Designing a small helical binder for a Geodermatophilaceae lipoprotein

The target was an LppX_LprAFG family lipoprotein from a Geodermatophilaceae bacterium. Its site combined a hydrophobic patch, built from helices and strands, with neighbouring loops bearing polar residues and prolines.

Target sequence: MRVPRSRLLPLLLAAGLLVTGCGGDDPNADRSPGDEITADEAQVLADVLHRNVEKGGADVTVTAQYAEEALLTMTGSIDFTTKTGTLDTTTVFETGQPEEVRTIYFSSDRLVIGNVPGLTDALSAAGREGVQYLRSDLNQQGRLVDNIVGMLIRLTADEADDPDNLLAAGYTWEGAGRIDSVLTNTFSHGAAAISIGVEDDLLYQFTAPPPDNTFPVQITLGNHSPHEIAFPPEEQIADAAAYPEIAAQFGF

Starting binder, 90 residues: MKKEFKDMSFEEFMELLEKEFEKEFKEFEKKFKSLSPEERKKEQKEALQRLFKMANEYADANGSLDTSISLPVEMANLYKEFTKRAKKLE

The two are predicted to dock like this:
């Protein structure tokens, strides 16, 4: 019994197994994890990022564990057509220090970060009453948050990929499973994995290592539909470059 | 050089990235013995950040599974390889 029931072989078999009764109609009956993808699967993969744009947006959940015994979680939404989104983030530390929270609005080249304890007071003390957010450039080579935003905004393509290139690229099928009750197939390329809905061909999960982290970042999507991203009013936002001491104090 | 990344195939870009990796490591190697352990970490970080910036610029100019899925994996592999080689210099 190999697992999908979490750790069980999809014995669930019942619903997800290697069974002779399904052999003729089960496209996975003769497959093992690590098998080459099929031509039909290459076509599904080729279309998946463009399909995100066609759907407009999605709900987003991100988890990332990193070396200092900290767990970063994010929840929010993305608009794939504008490459904008919003995320509420929480970092929980196993060391017992207080969790850190932030609200992030992002675009392809900027972060707007607020809802940070003490930030509004510091900006008020600096003469900026009513400012609640700092805006900075997106630096995909810097902080983990910026790297994750970079990963999110790249889950889009203006055109479908070439399926022949994907057949040649060494993608492998890793098995069927479920993400939030959606039946998926998971495909791997190196240390990256993507899970695609069997019935709708949508992207439900992407897992990859960030460059300098040994733990993978996991991005889960759902509710693929247009999403409206409402940035804070401009009068509530200051540029972090104008307040370097405050930016440094709060980790900007 | 950032010459027309939008006109490079992923294979062409990967060849460029590999050449730039070897150049960066060679420059790091020349400095290695003159650097303190902390300076070595800083120099490695800066070298990798230059490579990652170039890769991100390529990805920003090209949208595909190659840039969204494969390139992040290759960037992580470059980090590991740089670290492995740097360790052998010790």
């Amino acid at each position: 019994m190999r697992v999908p029931r979490s750790r069980l072989l999809p014995l669930l078999l019942a619903a997800g197994l290697l069974v002779t009764g399904c052999g003729g109609d089960d496209p996975n009956a003769d497959r093992s994890p690590g098998d080459e993808i099929t031509a039909d699967e290459a076509q599904v993969l080729a279309d998946v990022l463009h399909r995100n744009v066609e759907k407009g947006g999605a709900d987003v959940t991100v988890t990332a564990q990193y070396a200092e015994e900290a767990l970063l979680t994010m929840t929010g939404s993305i608009d794939f057509t504008t490459k904008t989104g919003t995320l509420d983030t929480t970092t929980v530390f196993e060391t017992g220090q207080p969790e850190e929270v932030r609200t992030i609005y992002f675009s392809s080249d900027r972060l707007v970060i607020g809802n940070v304890p003490g930030l509004t007071d510091a900006l008020s003390a600096a003469g900026r009453e009513g400012v609640q957010y700092l805006r900075s450039d997106l630096n995909q080579q810097g902080r983990l948050v910026d790297n994750i935003v970079g990963m999110l905004i790249r889950l889009t393509a203006d055109e479908a990929d070439d399926p022949d290139n994907l057949l040649a690229a060494g993608y492998t099928w890793e098995g069927a499973g479920r993400i939030d009750s959606v039946l998926t197939n998971t495909f791997s390329h190196g240390a990256a994995a993507i899970s695609i809905g069997v019935e709708d061909d949508l992207l439900y999960q992407f897992t990859a290592p960030p460059p300098d982290n040994t733990f993978p970042v996991q991005i889960t999507l759902g509710n693929h539909s247009p999403h409206e991203i409402a940035f804070p009013p401009e009068e509530q936002i200051a540029d972090a470059a104008a307040y370097p001491e405050i930016a440094a104090q709060f980790g900007f | 050089m950032k010459k027309e990344f939008k006109d490079m195939s992923f294979e062409e870009f990967m060849e460029l990235l590999e050449k730039e990796f070897e150049k960066e490591f060679k420059e790091f190697e020349k400095k290695f013995k003159s650097l303190s352990p902390e300076e070595r970490k800083k120099e490695q970080k800066e070298a990798l950040q230059r490579l990652f910036k170039m890769a991100n610029e390529y990805a920003d100019a090209n949208g595909s599974l190659d840039t969204s899925i494969s390139l992040p994996v290759e960037m992580a592999n470059l980090y590991k390889e740089f670290t492995k080689r740097a360790k052998k210099l010790e």

All structures and binding outcomes described here were computed, not measured.

The binder's second helix lay against the target's Gln141 and Arg154, while its third ran from the target's Leu45 and Leu49, past Phe206, to the loop around Pro211. Every substitution was made in the binder, and each variant was compared with the reference, the best design up to that point.

The first variant had lysine in place of Ser68 and leucine in place of Ile69. The serine had hydrogen-bonded to the backbone of the target's Arg154, and the isoleucine had packed against its Ile194 and Phe206. The variant scored far below the starting design and had no reliable docked arrangement. A positive charge beside Arg154 was a plausible cause.

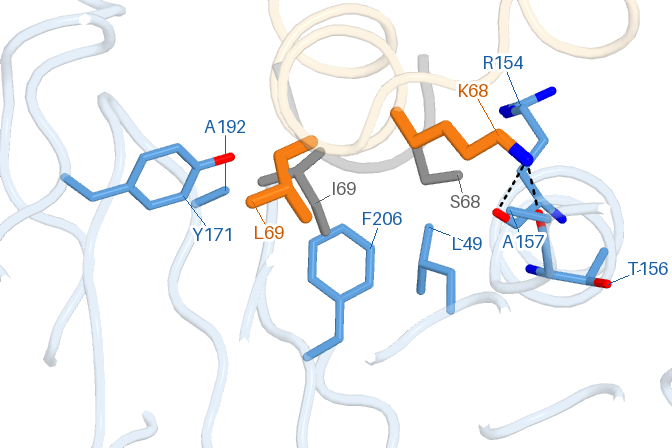
Lysine at 68 and leucine at 69 near the target's Arg154 and Phe206, with old side chains gray, new ones orange and target residues blue. Here and below, any dashes link polar atoms that lie close in one sampled model; only those that persist from model to model count as bonds in the text.

Phenylalanine in place of Ser70 removed a hydroxyl that had hydrogen-bonded to the target's His189. Binding was predicted to be much weaker, and the binder could not be placed with confidence. The ring was probably too bulky for this polar spot.

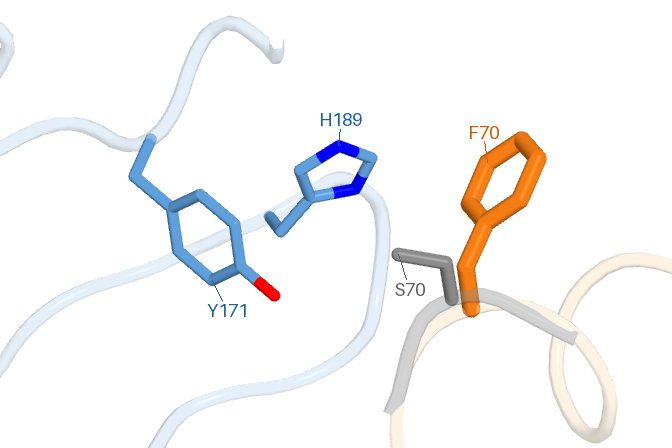
Phenylalanine in place of Ser70, with the target's Tyr171 and His189.

Next came leucine in place of both Ser68, the partner of the target's Arg154 backbone, and Ile69, which lay on its Ile194 and Phe206. This variant was predicted to bind more tightly and became the reference. Leu68 nestled against the target's Leu49, Arg154, Leu155 and Phe206, while Leu69 added Tyr171 and Ala192 to isoleucine's contacts. The binder's Asp60 also gained a hydrogen bond to the target's Gln140. Better filling of the hydrophobic patch likely helped. Only position 68 distinguished this from the first variant, so leucine clearly outdid lysine there, although the gain over the start could not be divided between the two leucines.

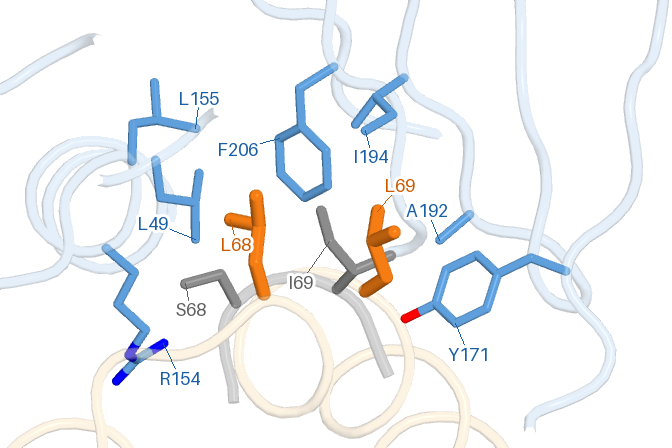
Leucines at 68 and 69, with the target's Leu49, Leu155, Ile194 and Phe206.

Histidine in place of Gln49, which had hydrogen-bonded to the backbone of the target's Gln141, was paired with tyrosine in place of Leu69 on the hydrophobic patch. Together they were predicted to be very harmful. The binder shifted, His49 made no lasting contact, and Tyr69 rested on the target's Ala192 and Ala208, away from Ile194 and Phe206. The ring may not have fitted leucine's space.

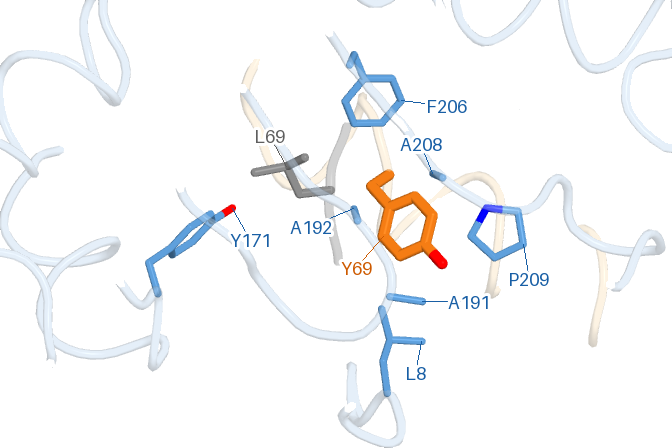
Tyrosine in place of Leu69, with the target's Ala192, Phe206 and Ala208.

The binder's Asp60 formed a salt bridge with the target's Arg154 and a hydrogen bond with Gln140. With glutamate in place of Asp60, the design scored far below the reference. Glu60 held neither partner, and the binder's Asn56 lost its hydrogen bond to the target's Gln141. Since the charge was unchanged, one extra methylene apparently spoiled the geometry.

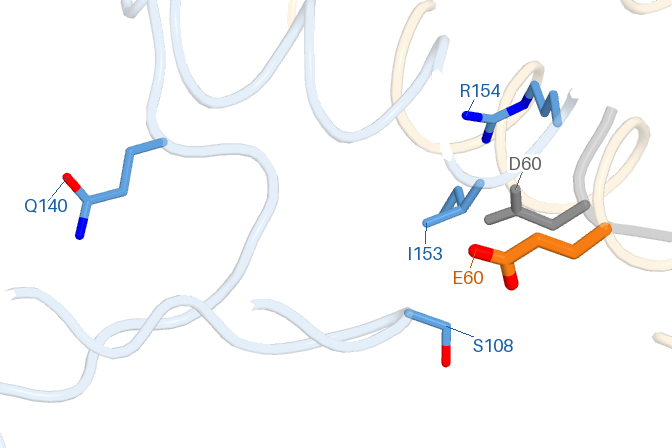
Glutamate in place of Asp60, with the target's Gln140 and Arg154.

Isoleucine in place of Leu68 and proline in place of Leu69 altered both residues flanking the target's Phe206. The variant was predicted to bind far more weakly, and no dependable complex emerged. Proline lacks the amide hydrogen a helix needs and isoleucine branches close to the backbone, so either could have disturbed the fit.

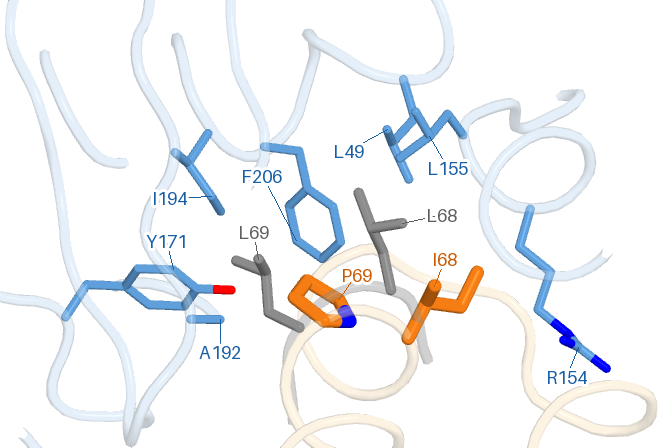
Isoleucine at 68 and proline at 69, with the target's Leu155, Ile194 and Phe206.

Another variant combined histidine in place of Lys53, which had leaned on the target's Gln141, with glutamate in place of Asp60, the partner of its Gln140 and Arg154. It scored well below the reference. His53 only grazed Gln141, and Glu60 hardly reached Gln140. Glutamate alone had already cost a great deal, so histidine's share was unclear.

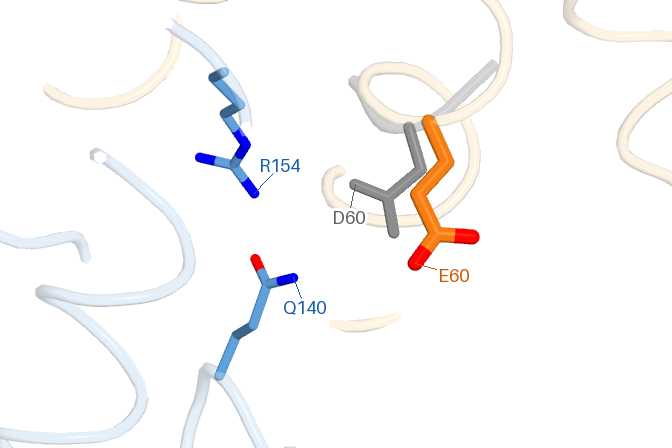
Glutamate in place of Asp60, with the target's Gln140 and Arg154.

Proline in place of Lys53 came with alanine in place of Met75, removing side chains that had packed against the target's Gln141 and Pro211, respectively. The pair was predicted to be strongly harmful. Pro53 had no stable partner, Ala75 scarcely met Pro211, and hydrogen bonds to the target's Gln140 and Gln141 disappeared. A distorted second helix and lost packing were both possible causes.

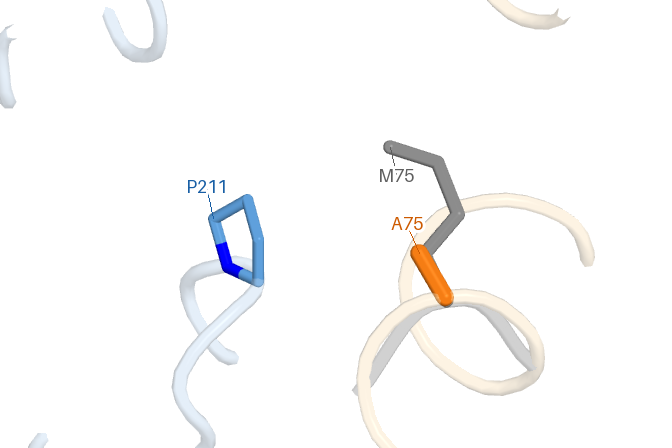
Alanine in place of Met75, with the target's Pro211.

Leucine in place of Ala59, beside the target's Arg154, was tested with glutamine in place of Ala76, beside its Asn213. This design was predicted to bind more weakly. Leu59 still touched Arg154, and Gln76 met the target's Pro209 and Pro211 and hydrogen-bonded to the backbone of Pro210 and Asn213. However, the binder's Asn56 and Asp60 lost their bonds to the target's Gln141 and Gln140, which may have outweighed these additions.

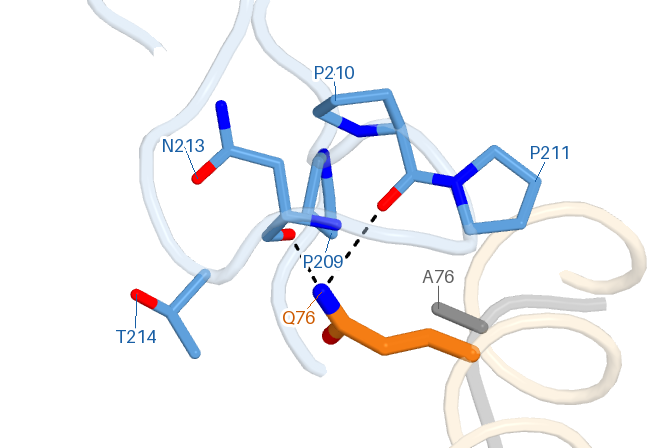
Glutamine in place of Ala76, with the target's loop from Pro209 to Thr214.

The binder's Phe52 lay against the target's Gln141 and Pro211, and its Tyr79 against Asp212. Leucine in place of Phe52 with isoleucine in place of Tyr79 was predicted to be harmless but no improvement, so the reference stayed. Leu52 kept only Pro211, and Ile79 kept Asp212. Neither aromatic ring seemed essential.

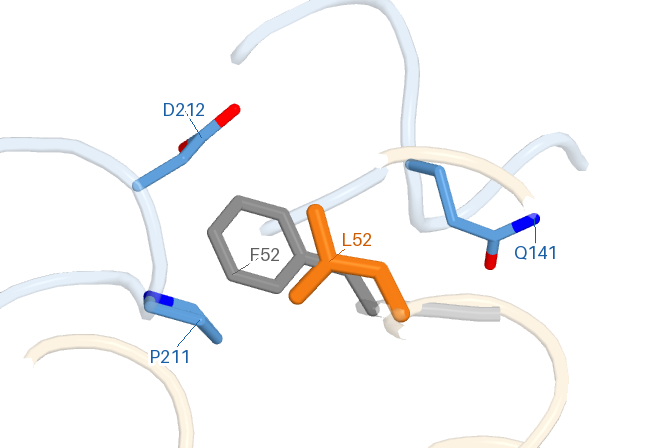
Leucine in place of Phe52, with the target's Gln141, Pro211 and Asp212.

Leucine in place of Lys53 changed just the side chain resting on the target's Gln141. The result scored far below the reference. Leu53 found no consistent contact, and the binder's Asn56 and Asp60 again lost their bonds to the target's glutamines. Lysine's long, flexible chain probably suited this polar edge better than any replacement tried.

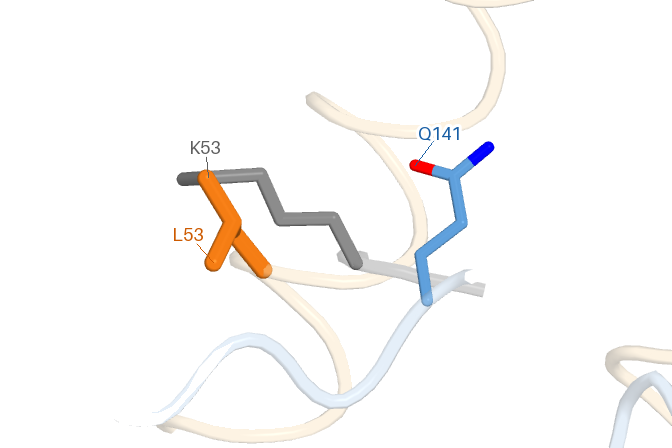
Leucine in place of Lys53, with the target's Gln141.

Glycine in place of Asn56 deleted a side chain that had touched the target's Gln140 and hydrogen-bonded to both Gln141 and Arg154. This was predicted to be very harmful, leaving the binder's position uncertain. The amide likely tied two target loop regions together, and glycine may also have loosened the helix.

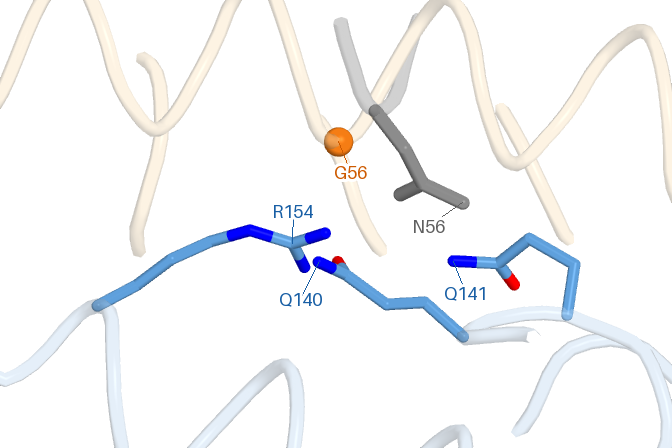
Glycine in place of Asn56, with the target's Gln140, Gln141 and Arg154.

Tryptophan in place of Phe52, against the target's Gln141 and Pro211, was combined with serine in place of Gly63, a loop residue that had only brushed its Thr156 and Ala157. The variant scored above the reference and replaced it. Trp52 kept both contacts and reached the target's Asp212, Ser63 packed against its Ala157, and the binder's Leu69 picked up the target's Ala193. The broader ring, a firmer loop or both could have been responsible.

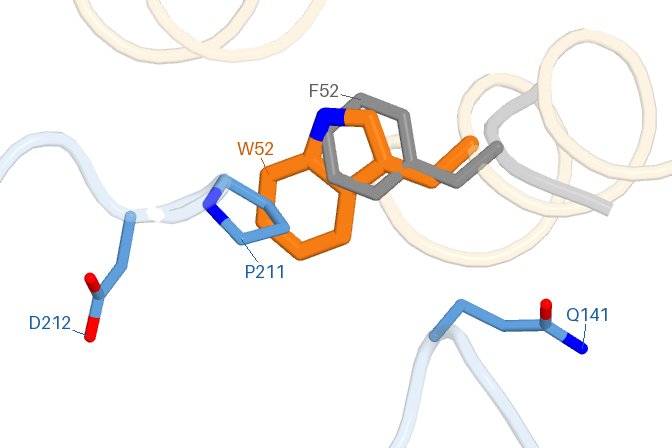
Tryptophan in place of Phe52, with the target's Gln141, Pro211 and Asp212.

Threonine in place of Asn56, which bridged the target's Gln141 and Arg154, came with tryptophan in place of Leu68, which sat among its Leu49, Leu155 and Phe206. Predicted binding was far weaker, with no convincing placement. Threonine may have been too short to bridge, or tryptophan too large to fit.

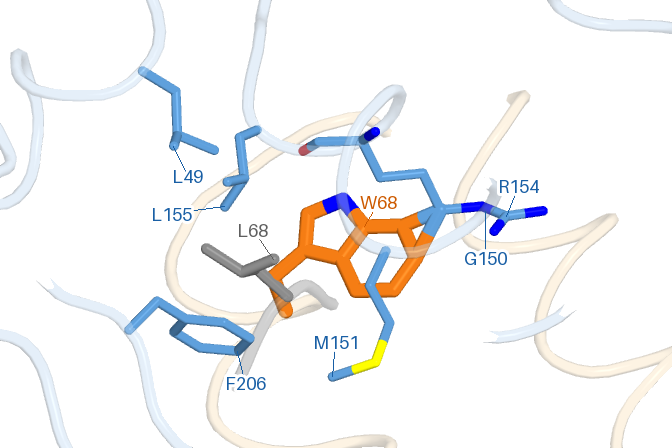
Tryptophan in place of Leu68, with the target's Leu49, Arg154, Leu155 and Phe206.

Arginine in place of Leu68 put a charge into that same hollow of the target. It scored far below the reference. Arg68 touched the target's Leu49 and hydrogen-bonded to the backbone of Arg154, but lost Leu155 and Phe206 and brought its charge close to that of Arg154. As with lysine, repulsion and poorer hydrophobic packing were the likely reasons.

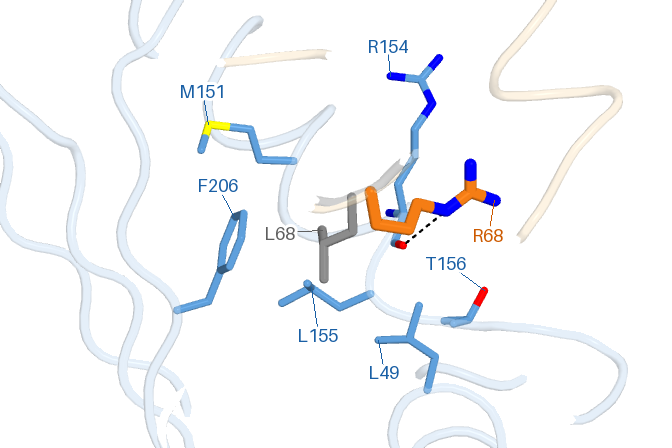
Arginine in place of Leu68, with the target's Leu49, Arg154 and Phe206.

The binder's Leu65 packed against the target's Leu45, Leu49, Leu166 and Tyr171, and its backbone hydrogen-bonded to Asp161. Isoleucine in place of Leu65 was predicted to be helpful and was kept. Ile65 retained all these interactions and also packed against Asp161, while the binder's Leu68 lost touch with the target's Leu49. The shape may have fitted better, but such small contact changes did not really explain the gain.

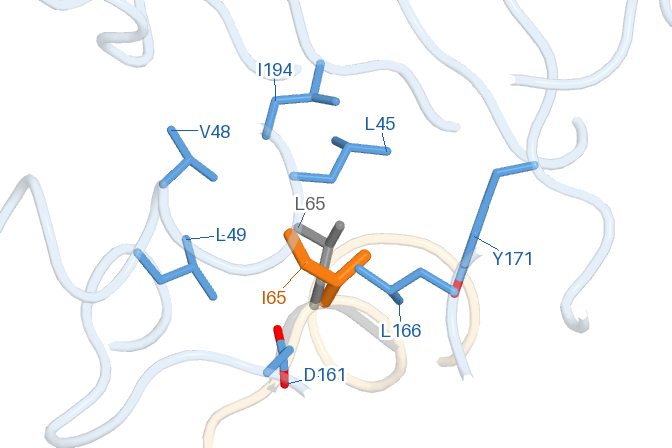
Isoleucine in place of Leu65, with the target's Leu45, Leu49, Asp161, Leu166 and Tyr171.

That variant was the best overall, carrying Trp52, Ser63, Ile65, Leu68 and Leu69. It scored far above the start, and its interface was modelled with confidence.

Final binder: MKKEFKDMSFEEFMELLEKEFEKEFKEFEKKFKSLSPEERKKEQKEALQRLWKMANEYADANSSIDTLLSLPVEMANLYKEFTKRAKKLE

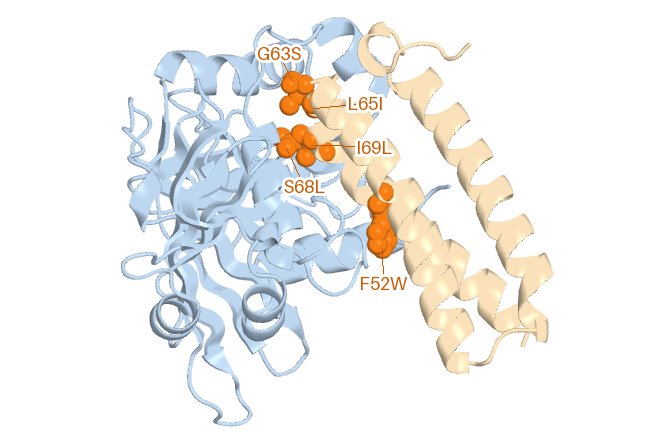
The final complex, with the target pale blue, the binder pale orange and the substituted side chains as orange spheres.

For this target, the predictions favored medium-sized aliphatic side chains on the hydrophobic patch: isoleucine at binder position 65 and leucines at 68 and 69, covering the target's Leu45, Leu49, Leu155, Ile194 and Phe206. Beside these, they favored keeping the binder's Lys53, Asn56 and Asp60 against the target's Gln140, Gln141 and Arg154, where even a slightly longer acid fared badly, and a small polar serine at 70. Binder position 52 tolerated several hydrophobic residues, with tryptophan favored in the company of serine at 63. The predictions argued against positive charge at 68, proline within the contacting helices, large rings at 68 to 70, and new contacts gained at the expense of the hydrogen bonds to the target's two glutamines.